Interviewer: We begin with a 64-residue minibinder and its target, a DUF2726 domain-containing protein from Posidoniimonas corsicana, or possibly one domain of it.

Target: MPKRSPLLDSDSRSPYSPQPRLISAGELRFYHTVLEPGFGNRFYIGVQVPMTAVLRVDEDQWDRAAGRKIRQKRFDFVLAYPKTFRIAAVIELDDLTHRSPSRRRRDRFVEEALLQAGVLLVRIPVYRKYDAKRIRAMIQRRLREHRTRKNTA

Starting design: MASNMSEEELDALWESFNKELQKRHKKRTGSGKKLPLDREDFVSFARTADYEDLMFAIDQLAKQ

How does the binder sit?

Designer: The prediction finds no reliable placement for it. All structures here are computed, and every verdict on binding comes from those models rather than from measurement. Each step is compared with the reference, the best design so far.

Interviewer: What does E52→D + Q64→Y do to the binder?

Designer: The calculation disfavors it. It shortens an acid in helix 3 and puts an aromatic ring at the C-terminus. Neither version docks convincingly, so no contacts explain the difference.

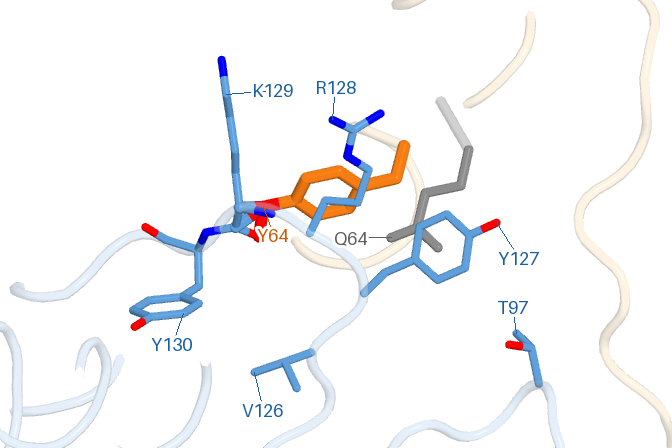
Q64→Y near target Y127, R128 and K129, with the old side chain gray, the new one orange and target residues blue. The close-ups each come from a single predicted structure, whose polar contacts are dashed; the text counts only contacts that most of the models share.

Interviewer: And K19→E + F45→W?

Designer: That pair is favored and becomes the reference, now with a defined pose. W45, in helix 2, lies against target D94, L96, R123 and P125 and hydrogen-bonds to the R123 backbone. Tryptophan offers a broader ring than phenylalanine, plus an NH donor. E19, in helix 1, makes no lasting contact, so W45 is the likelier cause, though the two arrive together.

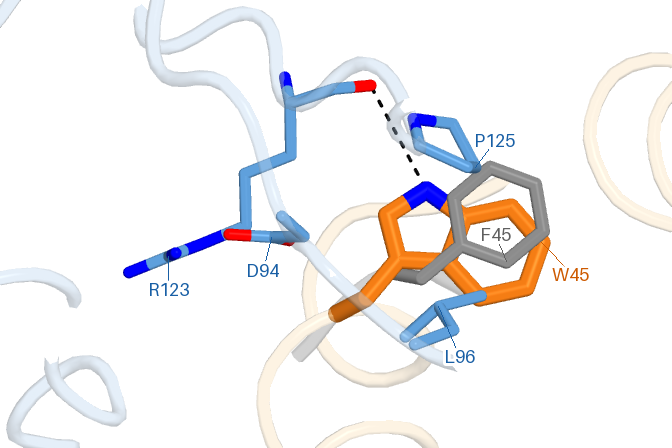
F45→W with target D94, L96, R123 and P125.

Interviewer: How does D41→V + F56→Y + A57→M fare?

Designer: It is disfavored, and the pose becomes uncertain. In the reference, D41 in helix 2 touches target L96. In helix 3, F56 rests against target Y127, D131, R134 and I135, while A57 grazes P125 and Y127. Extra bulk may crowd that face, but no single mutation can be blamed.

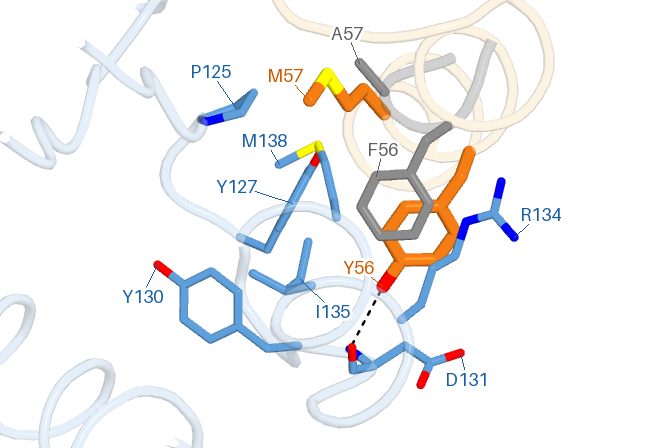
F56→Y + A57→M near target P125, Y127, R134 and I135.

Interviewer: What about E7→N + Q60→L + Q64→L?

Designer: The calculation strongly disfavors it, with no dependable pose. Asparagine lacks the charge for E7's salt bridge from helix 1 to target R108. Q60 and Q64 both lean on target Y127, and Q64 hydrogen-bonds to the R128 backbone, which a leucine side chain cannot do. Either polar loss could matter.

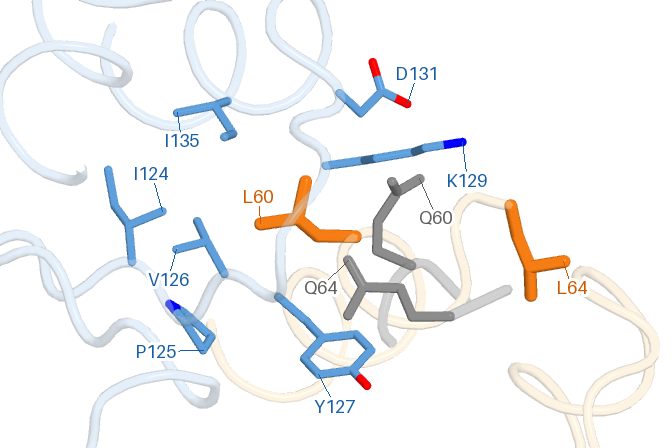
Q60→L + Q64→L near target Y127, K129 and D131.

Interviewer: Take F42→Y + L61→F + Q64→M.

Designer: Heavily disfavored, and the docking is unresolved. F42 in helix 2 only brushes target L96, while L61 in helix 3 sits against Y127, where a rigid ring might fit poorly. Methionine also gives up Q64's hydrogen bond to the target's R128 backbone.

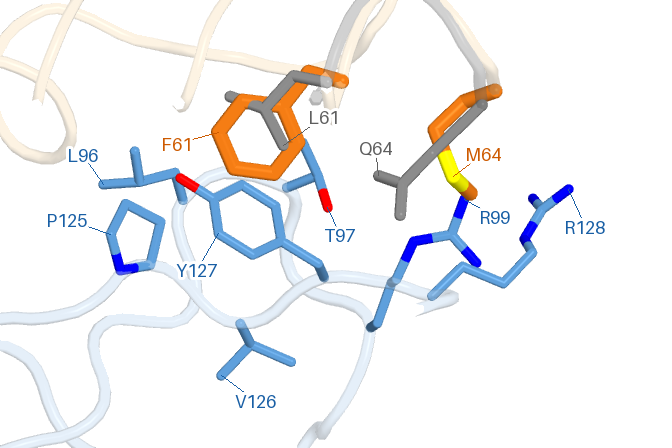
Q64→M + L61→F overlaid on the earlier design's pose, near target P125, Y127 and R128.

Interviewer: Where does W45→M + F56→D + A57→Q land?

Designer: It is disfavored by a wide margin and has no trustworthy placement. Methionine removes W45's ring and its bond to target R123. Aspartate brings a charge beside target I135 and D131, and glutamine enlarges the small residue facing P125. Both helices may lose their footing at once.

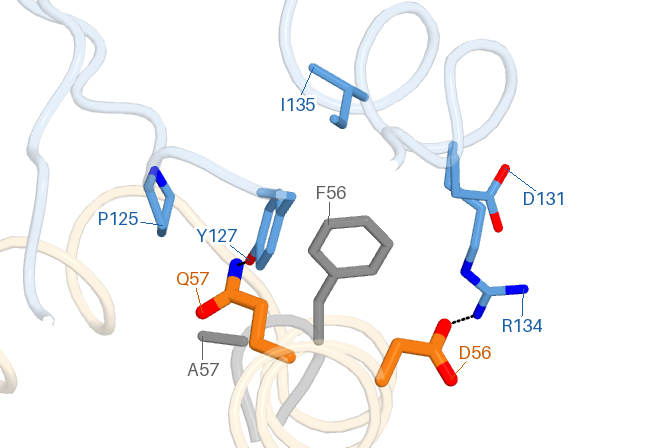
F56→D + A57→Q near target P125, Y127, D131 and I135.

Interviewer: Suppose we make E52→H + L61→Q.

Designer: The calculation strongly disfavors that, and cannot place the binder reliably. E52 forms a salt bridge with target R141, which histidine cannot reproduce. Glutamine makes L61's contact with target Y127 more polar. Helix 3 plausibly suffers from both.

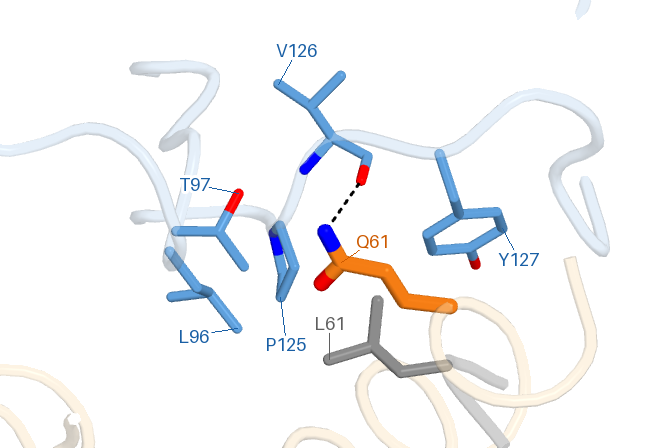
L61→Q near target P125, V126 and Y127.

Interviewer: What happens with P36→Y + D38→E?

Designer: It is sharply disfavored, leaving the pose in doubt. Both lie in the loop before helix 2. P36 touches target T97, and D38 makes a backbone-to-backbone hydrogen bond with L96 and a salt bridge with R105. Glutamate keeps the charge, so altered reach or loop shape is the likelier problem.

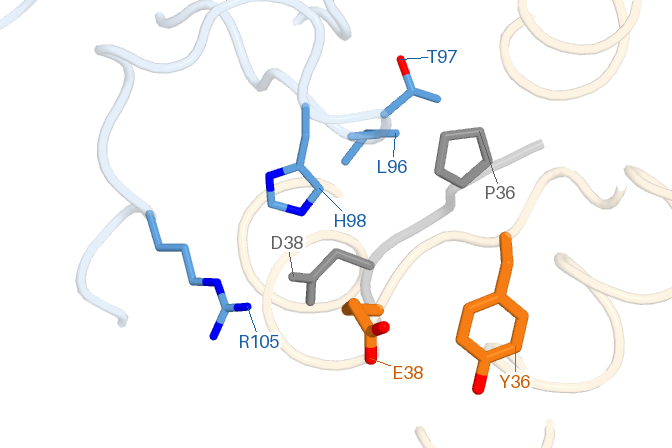
D38→E + P36→Y overlaid on the earlier design's pose, near target L96, T97 and R105.

Interviewer: And E7→A + W45→M + D50→Y?

Designer: Strongly disfavored, with no settled docking. It removes the tryptophan along with two acids: E7, paired with target R108, and the loop residue D50, paired with R141. Their separate costs are unknown.

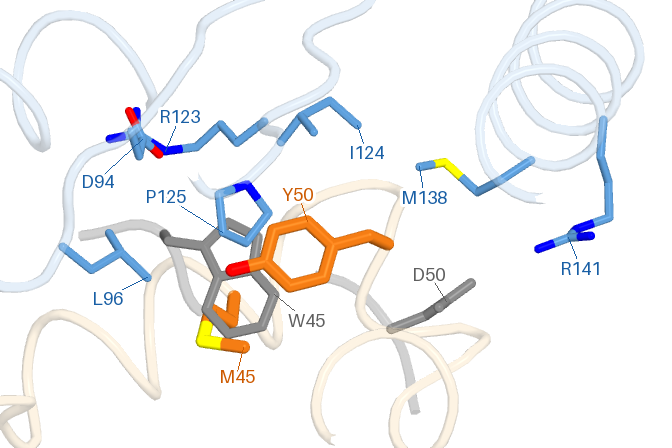
W45→M + D50→Y near target L96, R123, P125 and R141.

Interviewer: What does Q60→H do alone?

Designer: The calculation disfavors it, and confidence in the pose goes. Q60 lies against target Y127, and histidine's flat, rigid ring may suit that space less well. Here the effect belongs to one position.

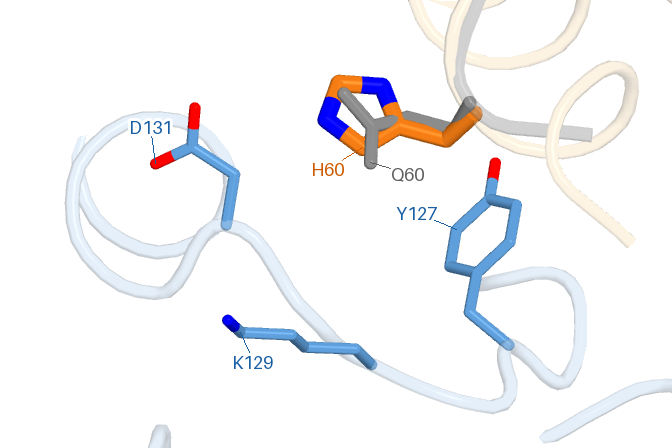
Q60→H near target Y127, K129 and D131.

Interviewer: How about D38→N + W45→F + T48→S?

Designer: These are disfavored too, and no clear pose remains. Each is conservative, yet each removes something: the charge facing target R105, the donor to the R123 backbone, and a methyl from T48, the helix 2 residue touching target E111.

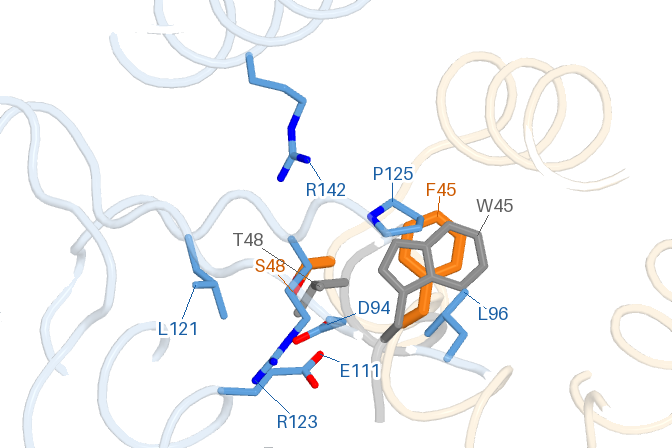
W45→F + T48→S near target L96, E111, R123 and P125.

Interviewer: Consider L37→I + A57→E.

Designer: It is disfavored by a large margin, without a credible placement. Isoleucine reshapes the loop residue resting on target L96. Glutamate puts a longer, charged group where alanine skims P125 and Y127, a surface that probably offers it little.

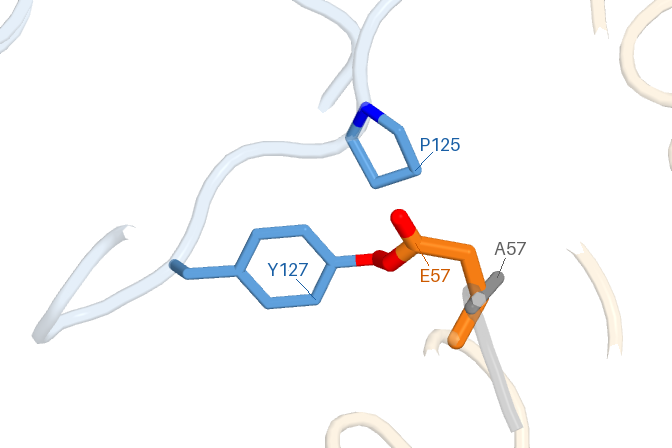
A57→E near target P125 and Y127.

Interviewer: What comes of F56→M?

Designer: The calculation strongly favors it, and it becomes the reference. The ring contacts target Y127, D131, R134 and I135, whereas methionine settles against R134, I135 and M138. Other bonds appear: binder S44 to target R123, binder Q60 to the D131 backbone, and a salt bridge from binder D59 to R134. A flexible, nonpolar chain seems to let the binder seat better against this target helix.

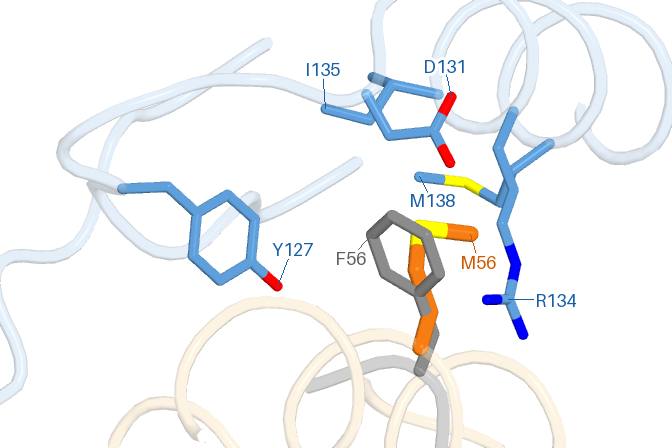
F56→M with target Y127, D131, R134, I135 and M138.

Interviewer: And D41→A + S44→D, in helix 2?

Designer: This pair is favored and carried forward. A41 still touches target L96 but gives up D41's contacts with R99 and its salt bridge with R104. D44 keeps its backbone bond to target R123 and turns serine's side-chain hydrogen bond into a salt bridge. That may outweigh the losses, which include binder R47's contact with E111, and the repulsion D44 could feel from target D94 and E111.

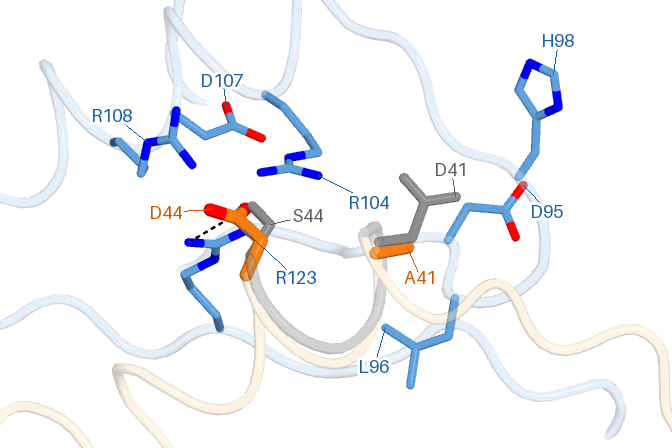
S44→D + D41→A near target L96, R104 and R123.

Interviewer: How does F42→V + D53→Y compare?

Designer: The calculation disfavors it, although the binder stays docked. V42 meets target L96 more fully than F42 does. Y53, in helix 3, reaches target I124 and M138 and hydrogen-bonds to the R123 backbone, but D53's salt bridge with R141 is gone. That charge pair may be worth more than the added packing.

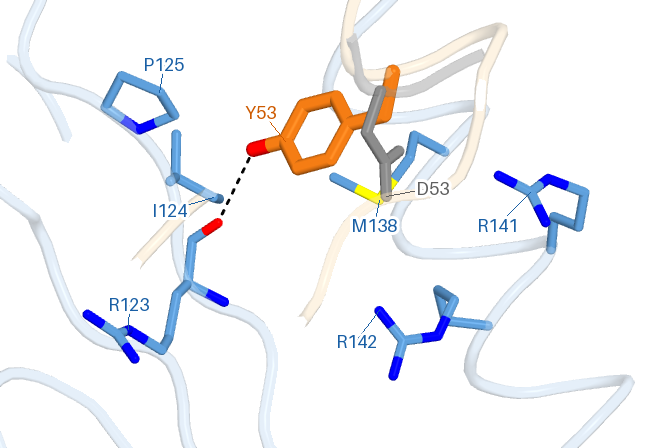
D53→Y near target R123, I124, M138 and R141.

Interviewer: What about L37→M + Q60→P?

Designer: Heavily disfavored, and the pose is no longer reliable. Methionine alters the contact with target L96. Proline removes the glutamine that touches target Y127 and bonds to the D131 backbone, and it probably distorts helix 3 as well.

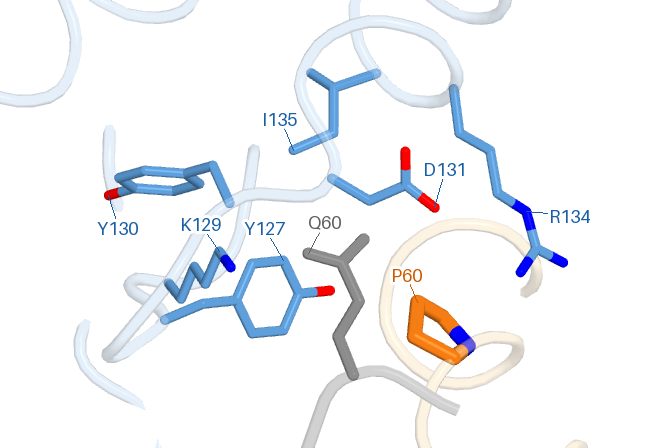
Q60→P overlaid on the earlier design's pose, near target Y127, D131 and I135.

Interviewer: Then P36→K + M56→L + Q60→I?

Designer: The calculation favors this set, making it the reference. K36 only grazes target T97, and L56 keeps methionine's partners, R134, I135 and M138. I60 loses the hydrogen bond but adds target I135 to Y127 and D131, perhaps extending the nonpolar patch. Elsewhere, binder T48's backbone bonds to target R142 and E52 lies against R141, though D50 approaches the like-charged E145. The credit cannot be divided, and leucine at 60 appeared in a disfavored set, so hydrophobicity is no guarantee.

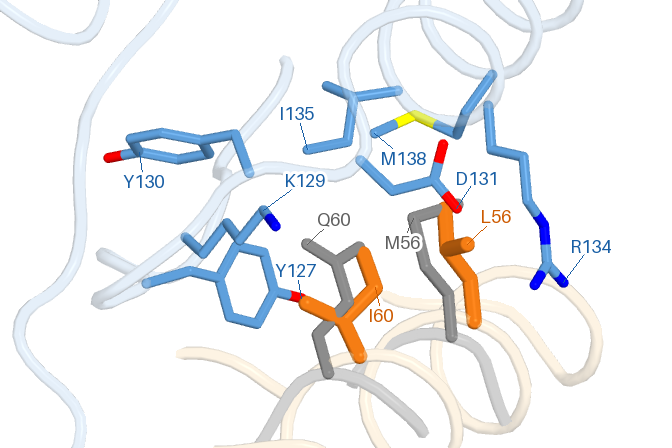
Q60→I + M56→L with target Y127, D131, R134, I135 and M138.

Interviewer: What does K34→P + L35→P do?

Designer: The calculation is essentially indifferent, so the reference stays. Neither loop position holds a contact with the target, before or after.

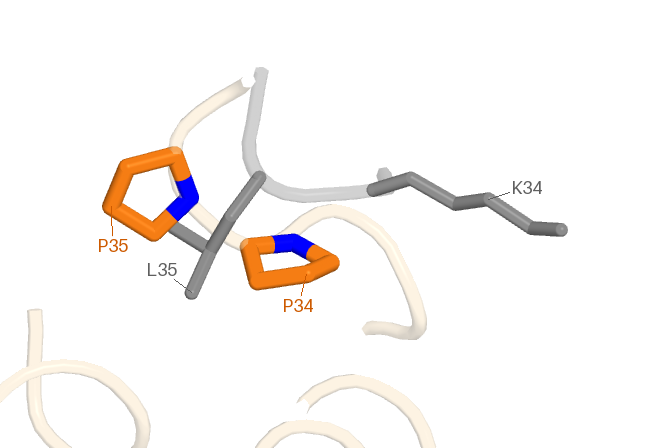
K34→P + L35→P, with the old binder overlaid on the new pose and no target residue close enough to draw.

Interviewer: And E8→K?

Designer: It is neither favored nor disfavored to any real degree, and is not kept. This helix 1 position makes no persistent target contact with either charge.

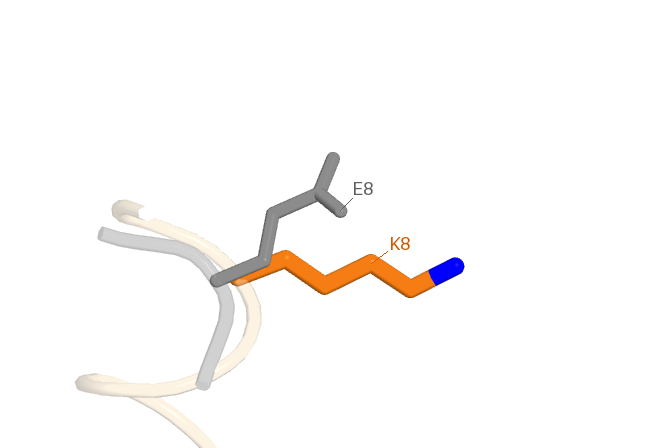
E8→K, with no target residue close enough to draw.

Interviewer: Which design comes out best overall?

Designer: The one carrying K19→E + P36→K + D41→A + S44→D + F45→W + F56→L + Q60→I. The calculation strongly favors it over the start and models its interface with confidence.

Final design: MASNMSEEELDALWESFNEELQKRHKKRTGSGKKLKLDREAFVDWARTADYEDLMLAIDILAKQ

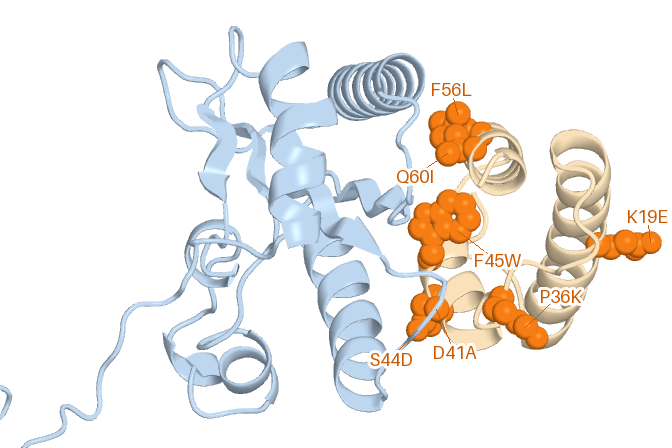
The whole final complex, with the target pale blue, the binder pale orange and side chains that differ from the start as orange spheres.

Interviewer: So what does this target want from a binder?

Designer: The predictions favor two packed regions supported by acids. In one, binder W45 lies against target D94, L96, R123 and P125 and donates a hydrogen bond to the R123 backbone. Binder L37 and A41 also cover L96, and D38 pairs with its backbone. In the other, a nonpolar, nonaromatic residue at binder position 56, methionine or leucine, meets target R134, I135 and M138. I60 and L61 rest on target Y127, and Q64 bonds to the R128 and K129 backbone.

The target's arginines suit acidic partners: binder E40 for R104, D50, E52 and D53 for R141, D53 also for R142, and D59 for R134.

The predictions argue against an aromatic ring at binder position 56 and histidine at 60. Less certainly, since these come in combinations, they discourage replacing W45, L61 or Q64, enlarging A57, putting proline in helix 3, or removing the acids that face R141.